# Reading a nanobody interface on a RelE/ParE toxin, swap by swap

The target is a type II toxin-antitoxin system RelE/ParE family toxin from Bacteroidota.

Target sequence: MEKVVKKVIYSSKFFNDLQTIYLYGYEALGSTIADIFQEKILHLTYGLSYQSYLYPECRHLATKTQIYRNIILDDYLIIYRIKSTKIKVLRVLHGSRKIKTIKAVKKIKTK

Starting nanobody sequence: DVQLQASGGGSVQAGGSLRLSCVASQNIFKDSLAGWYRQVPGSQRERVALILEEYTFYAGSVEGRFTISRDNAKNSIYLQMNNLKPEDSAVYYCRARAIGDYWGQGTQVTVSS

All structures and binding outcomes here are computed predictions, and none has been measured in an experiment.

## CDR1 and CDR2 around target Phe15 and Leu42

What happens when Phe57Ser puts a small polar side chain in the binder's CDR2 (numbering each chain sequentially)? The design ranks far lower than the starting nanobody, which remains the reference, the best design so far and the one each swap is made on. Phe57 lies against target Phe15 and Leu42, and with serine the binder cannot be placed with confidence. This pose probably depends on the ring's hydrophobic contact.

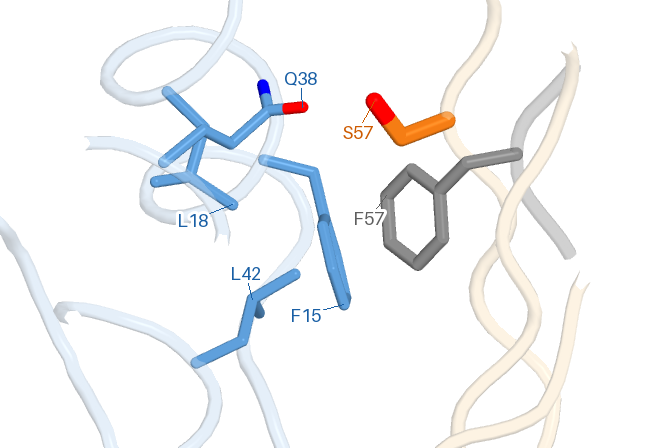
Phe57Ser near target Phe15, Leu18, Gln38 and Leu42, with the old side chain gray, the new one orange and target residues blue. These views use one predicted model apiece and draw its polar contacts as dashes; the text goes by what most predictions agree on, which may be fewer bonds.

How does Leu33Trp, in CDR1, fare? It is predicted to be very damaging and is dropped. Leu33 rests against target Glu39, Leu42 and His43, whereas the variant has no reliable pose. The much larger indole may not fit the interface as it is arranged here.

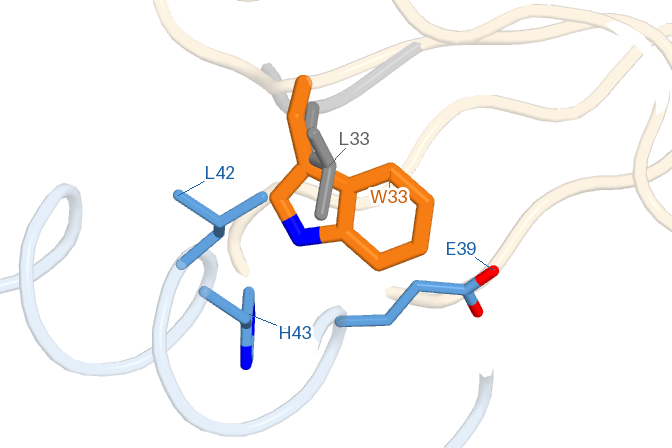
Leu33Trp laid onto the earlier design's pose, beside target Glu39, Leu42 and His43.

What does shortening a CDR2 side chain with Leu50Val do? The modelled interaction gets weaker, so leucine stays. Leu50 presses on target Glu39, while valine only grazes Glu39 and Leu42. The pose shifts: binder Asp31 gains a salt bridge to target Lys7, but binder Leu52 leaves target Leu42 and binder Glu53 loses its hydrogen bond to target Tyr46. Valine may lack the necessary reach.

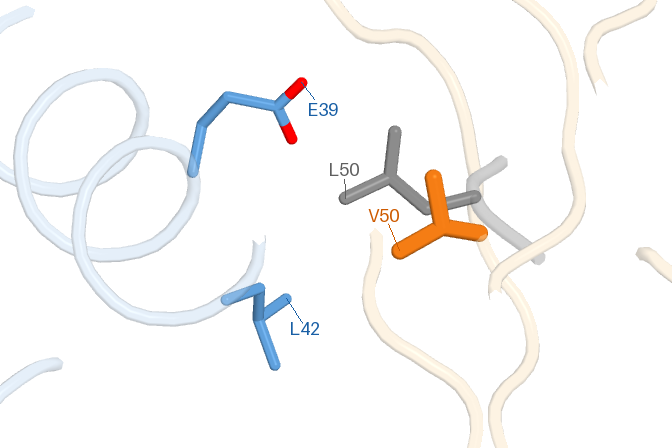
Leu50Val beside target Glu39 and Leu42.

## The loops around target Tyr10 and Tyr46

What if all three CDRs change, with Ala34Ser + Glu53Arg + Ile99Gly? This design comes out far behind in the prediction and is set aside. In the reference, Glu53 hydrogen-bonds to target Tyr46, Ile99 brushes target Tyr50, and Ala34 has no steady partner. No dependable pose emerges afterwards. The charge reversal is a plausible cause, but it cannot be separated from the other swaps.

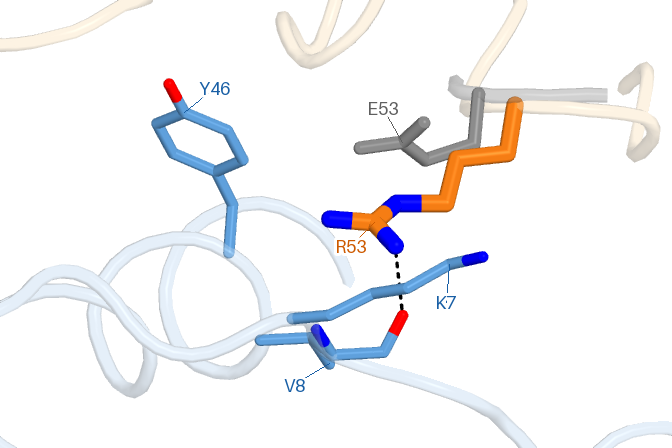
Glu53Arg near target Lys7, Val8 and Tyr46.

How about two conservative swaps in CDR1 and CDR2, Lys30Arg + Tyr55Phe? The pair is predicted to bind worse, and the reference stands. The backbone hydrogen bond from Lys30 to target Tyr46 disappears, and arginine only skims target Lys7. Phe55 keeps the tyrosine's contact with target Phe15 but not with Tyr10. Binder Glu53 also parts from Tyr46, so similar side chains need not preserve an interface.

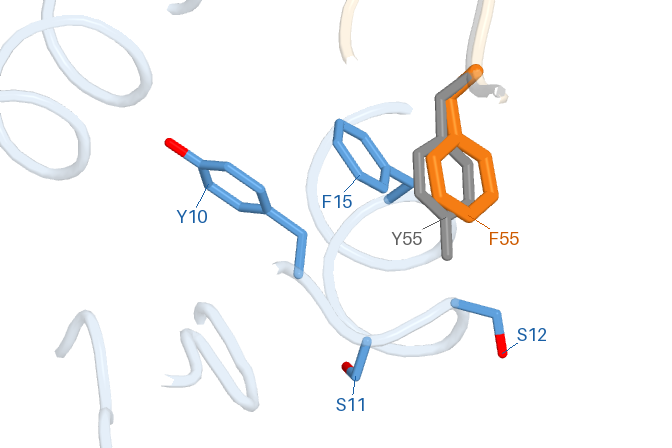
Tyr55Phe near target Tyr10, Ser12 and Phe15, with the old binder laid onto the new pose.

## CDR1 and CDR3 along the target's His43 helix

What comes of Leu33Trp + Arg97Glu + Ile99His, one swap in CDR1 and two in CDR3? The design ranks higher and becomes the reference. Arg97 simply leans on target His43, whereas Glu97 also hydrogen-bonds to it, as suits a carboxylate facing an imidazole. Trp33 covers target Glu39 and Leu42 without the leucine's His43 contact, and the light touch at binder position 99 moves from target Tyr50 to Tyr46.

The pose shifts too, moving binder Leu50 from target Glu39 to Leu42. Since tryptophan alone is damaging, the CDR3 swaps may allow an arrangement that accommodates it.

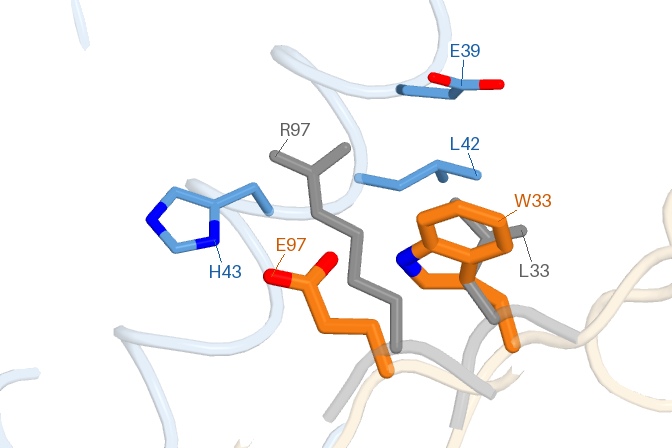
Leu33Trp + Arg97Glu beside target Glu39, Leu42 and His43, with the old binder laid onto the new pose.

Where does Trp33Leu + Ala98Ser, in the same two loops, land? It ranks lower, and neither swap is kept. Leucine meets target Leu42 and Tyr46 but gives up the tryptophan's contact with Glu39, while Ser98 makes only glancing contacts around Tyr46. Framework Arg47 of the binder also loses its salt bridge to Glu39, hinting that the indole helps hold this region in place.

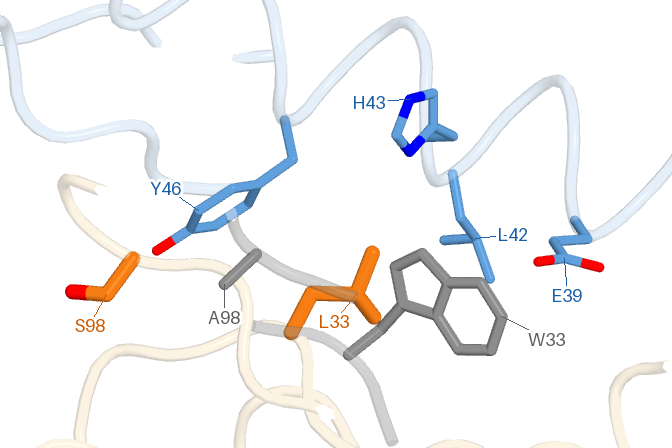
Trp33Leu + Ala98Ser near target Glu39, Leu42, His43 and Tyr46.

## CDR2 and CDR3, from target Phe15 to Tyr46

Does Thr56Met in CDR2 make a difference? It is predicted to be tolerated, ranking about level with the reference, and is not carried forward. Neither side chain makes steady contact with the target, which probably explains the indifference.

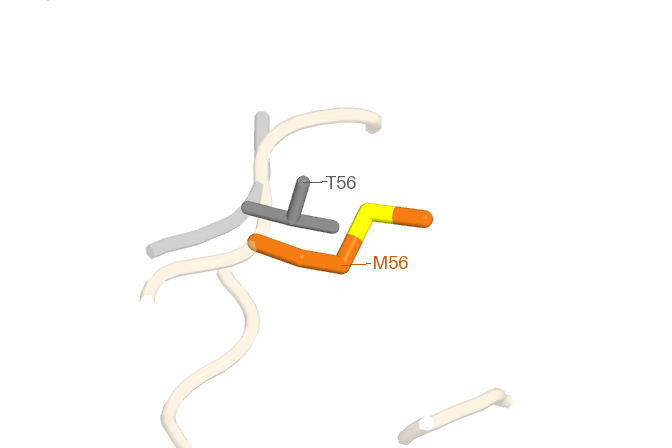
Thr56Met, with no target residue close enough to be drawn.

What do two leucines, Tyr55Leu + Ala98Leu, bring? The modelled interaction is essentially unchanged, and the reference stays. Leu55 retains target Phe15 and adds Gln19, Leu98 settles against target Tyr46 where alanine hardly reaches, and binder Phe57 picks up target Tyr22. Extra contacts do not always mean better predicted binding.

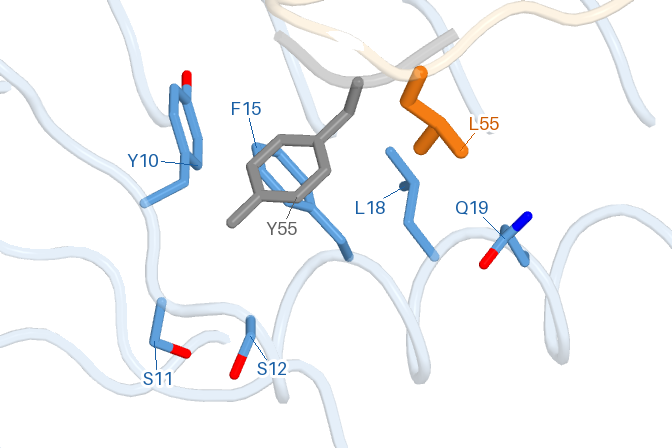
Tyr55Leu among target Tyr10, Phe15, Leu18 and Gln19.

And the polar pair Tyr58Asn + Ala98His? This design comes out ahead in the prediction and is the new reference. Position 58 has no steady target contact before or after, and His98, like alanine, only brushes target Tyr46. The gains appear next door, where binder Glu97 now lies against Tyr46 and binder His99 forms a backbone hydrogen bond to it. CDR3 may be seated better, though neither swap can be credited alone.

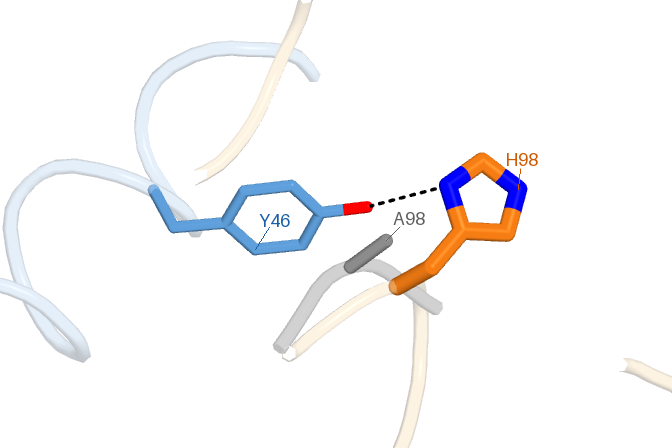
Ala98His beside target Tyr46.

What follows when Tyr55Arg + Glu97Asn makes the binder more positive? Predicted binding is much worse, and the pair is discarded. Asn97 keeps target Tyr46 but loses the glutamate's hydrogen bond and packing with His43. Arg55 keeps target Phe15 but loses Ser12. The salt bridge from binder Arg47 to target Glu39 also breaks. Either swap could be responsible.

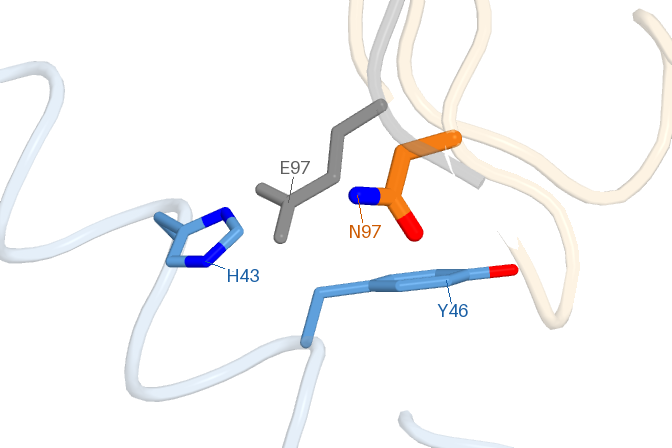
Glu97Asn beside target His43 and Tyr46.

How does Phe57Ser behave on the present reference? Here it is predicted to be advantageous, and this design takes over as the reference. Phe57 by now sits against target Phe15, Leu18 and Gln19, without its original Leu42 contact. Serine only grazes target Gln19, Tyr22 and Gln38, but binder Tyr55 gains contact with Leu18 and Gln19 and a hydrogen bond to the latter.

Removing one ring seems to make room for another that also offers a hydroxyl. The same swap is very damaging in the starting nanobody, so its effect depends on the surrounding design.

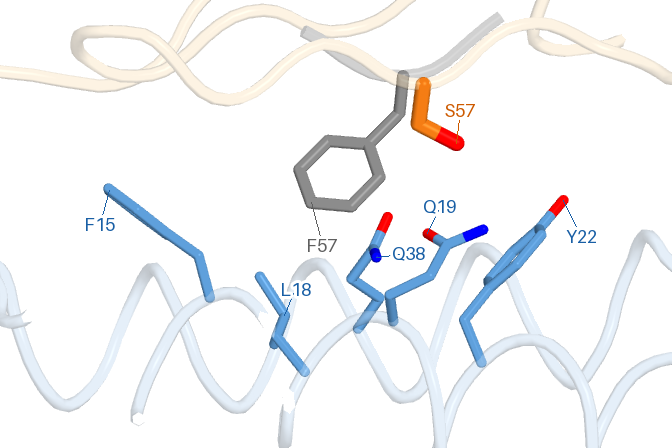
Phe57Ser among target Phe15, Leu18, Gln19, Tyr22 and Gln38.

## The target's Glu39, His43 and Tyr46

What does restoring the original CDR3 arginine with Glu97Arg do? The modelled interaction gets much weaker, so glutamate stays. Arginine still hydrogen-bonds to target His43 but no longer packs against it or Tyr46. Binder Ser32 loses target Tyr46, binder Leu52 loses target Leu42, and binder Arg47 loses its salt bridge to target Glu39. The hydrogen bond alone seems insufficient, and glutamate's charge or shorter length probably matters.

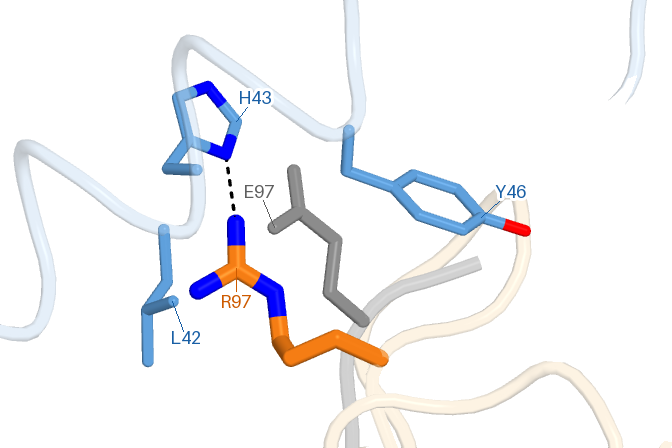
Glu97Arg near target Leu42, His43 and Tyr46.

What if a CDR2 glycine accompanies it, in Ser57Gly + Glu97Arg? This design also ranks far below the reference. Glycine gives up the serine's faint contacts, and Arg97 again keeps only the hydrogen bond to target His43. Binder Ser32 and His99 come away from target Tyr46 and Tyr50, respectively. The arginine alone could account for the drop, leaving the glycine's effect unclear.

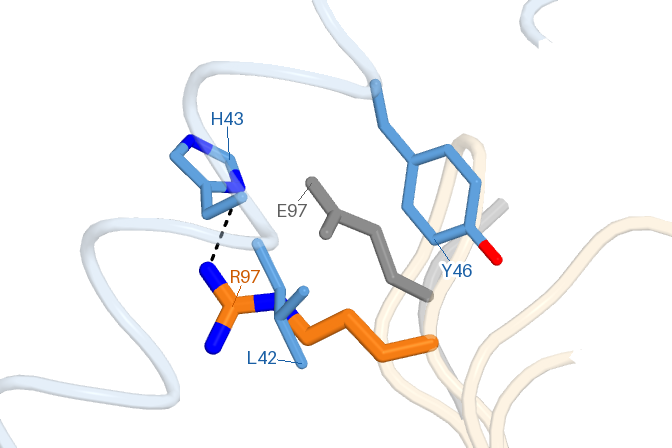
Glu97Arg with target Leu42, His43 and Tyr46 around it.

How does returning to two other starting residues, Trp33Leu + His99Ile, turn out? It is predicted to be strongly damaging and is not kept. Leu33 trades target Glu39 for Tyr46. Ile99 touches target Val5 in place of the histidine's backbone hydrogen bond to Tyr46 and contact with Tyr50. Despite new hydrogen bonds elsewhere, binder Arg47 loses its salt bridge to Glu39 and binder Leu50 leaves target Leu42. Both losses also accompany the earlier Trp33Leu design, which suggests a positioning role for tryptophan.

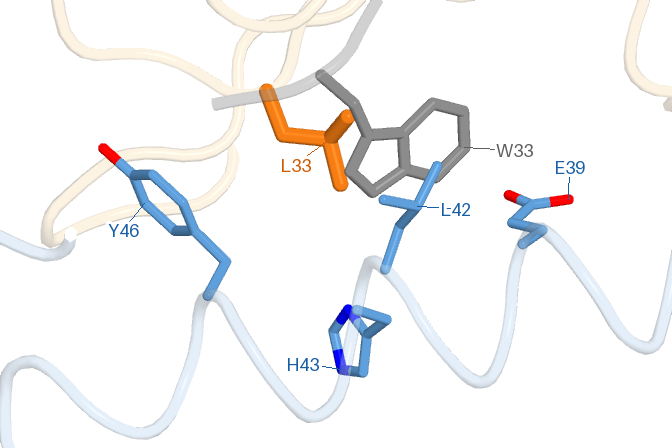
Trp33Leu beside target Glu39, Leu42, His43 and Tyr46.

## The surface between target Gln19 and Leu42

What is the effect of Trp33Leu + Glu53Gln + Tyr55Arg, across CDR1 and CDR2? The design falls far behind the reference in the prediction and has no trustworthy pose. It removes the indole over target Glu39 and Leu42, the charge with which Glu53 now pairs with target Lys111, and the tyrosine that hydrogen-bonds to target Gln19 and Gln38. The share of each loss is unknown.

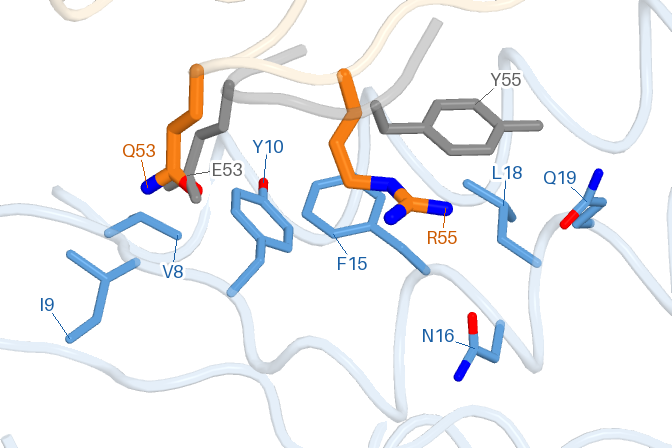
Glu53Gln + Tyr55Arg near target Tyr10, Phe15, Leu18 and Gln19.

What about Tyr55Arg by itself? It is predicted to bind much worse, so tyrosine stays. Arginine touches target Ser12 and Phe15 but loses the packing with Leu18 and Gln19 and the hydrogen bonds to Gln19 and Gln38. Target Glu39 also loses its contact with binder Trp33 and its salt bridge with binder Arg47. A flexible, charged chain appears poorly suited to this partly hydrophobic patch, where leucine is tolerated in an earlier two-swap design.

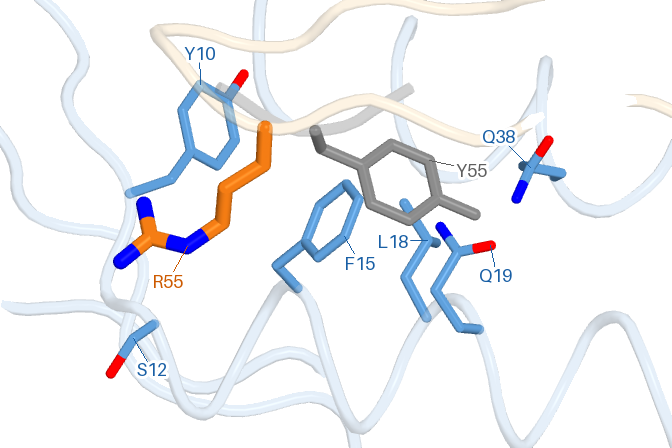
Tyr55Arg among target Ser12, Phe15, Leu18, Gln19 and Gln38.

Does moving a side-chain branch with Leu50Ile matter? The design ranks about the same, and the reference keeps leucine. Leu50 sits against target Leu42, while isoleucine lightly touches Gln38, Glu39 and Leu42. Given that the smaller valine ranks lower in the starting nanobody, hydrophobic bulk may count for more here than exact shape.

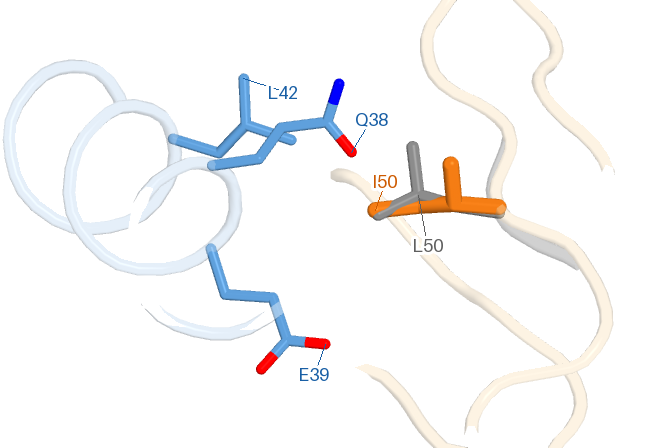
Leu50Ile beside target Gln38, Glu39 and Leu42.

What results from a hydrophobic swap in each CDR, Trp33Met + Leu52Met + His98Phe? The modelled interaction becomes far weaker, and the reference holds. Met33 keeps target Leu42 but loses Glu39, and Met52 keeps target Tyr10 and Leu42 but loses Phe15. Phe98, like histidine, scarcely meets target Tyr46. Binder Glu53 also loses its packing with target Phe15, as binder Tyr55 does with target Gln19. Flexible methionines may fill these spaces less well, though no swap is isolated.

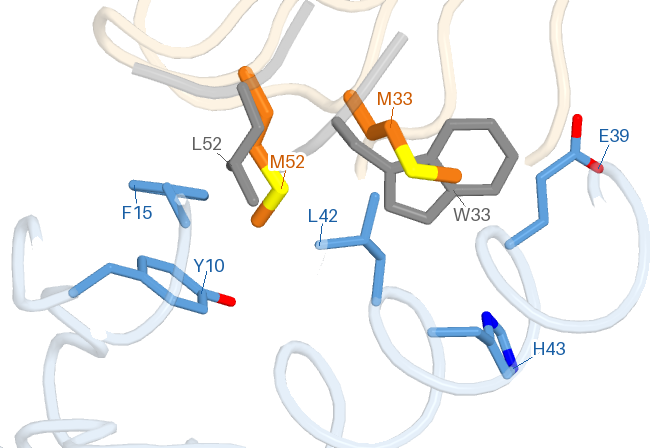
Leu52Met + Trp33Met near target Tyr10, Phe15, Glu39, Leu42 and His43.

## The interface as a whole

The best design carries Leu33Trp + Phe57Ser + Tyr58Asn + Arg97Glu + Ala98His + Ile99His. It ranks far higher than the starting nanobody, and its interface is predicted with confidence.

Its sequence: DVQLQASGGGSVQAGGSLRLSCVASQNIFKDSWAGWYRQVPGSQRERVALILEEYTSNAGSVEGRFTISRDNAKNSIYLQMNNLKPEDSAVYYCRAEHHGDYWGQGTQVTVSS

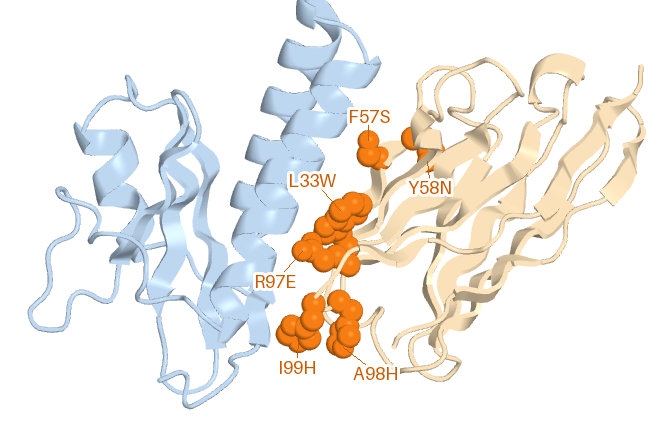
The whole final complex, with the target pale blue, the binder pale orange and the side chains that differ from the start as orange spheres.

Along the target helix running from Asp35 to Tyr50, the predictions favor hydrophobic cover flanked by matched polar groups. Binder Trp33, Leu50 and Leu52 cover target Leu42, with isoleucine tolerated at position 50. Binder Arg47 forms salt bridges with target Asp35 and Glu39, and binder Arg95 and Tyr37 also engage Glu39, although none of these three is tested by a swap. Farther along, the favored CDR3 has Glu97 against target His43 and Tyr46, and His99 against target Tyr46 and Tyr50.

Around target Phe15, Leu18 and Gln19, the predictions favor tyrosine at binder position 55 with a small serine at 57, a preference seen only with the other swaps in place. At the edges, binder Asp31 pairs with target Lys7, and binder Glu53 and Glu54 with target Lys111.

In this arrangement, the predictions argue against arginine at binder positions 55 or 97 and, less directly, against replacing Trp33 with something smaller. They also favor preserving the salt bridge from binder Arg47 to target Glu39, whose loss repeatedly accompanies weaker predicted binding.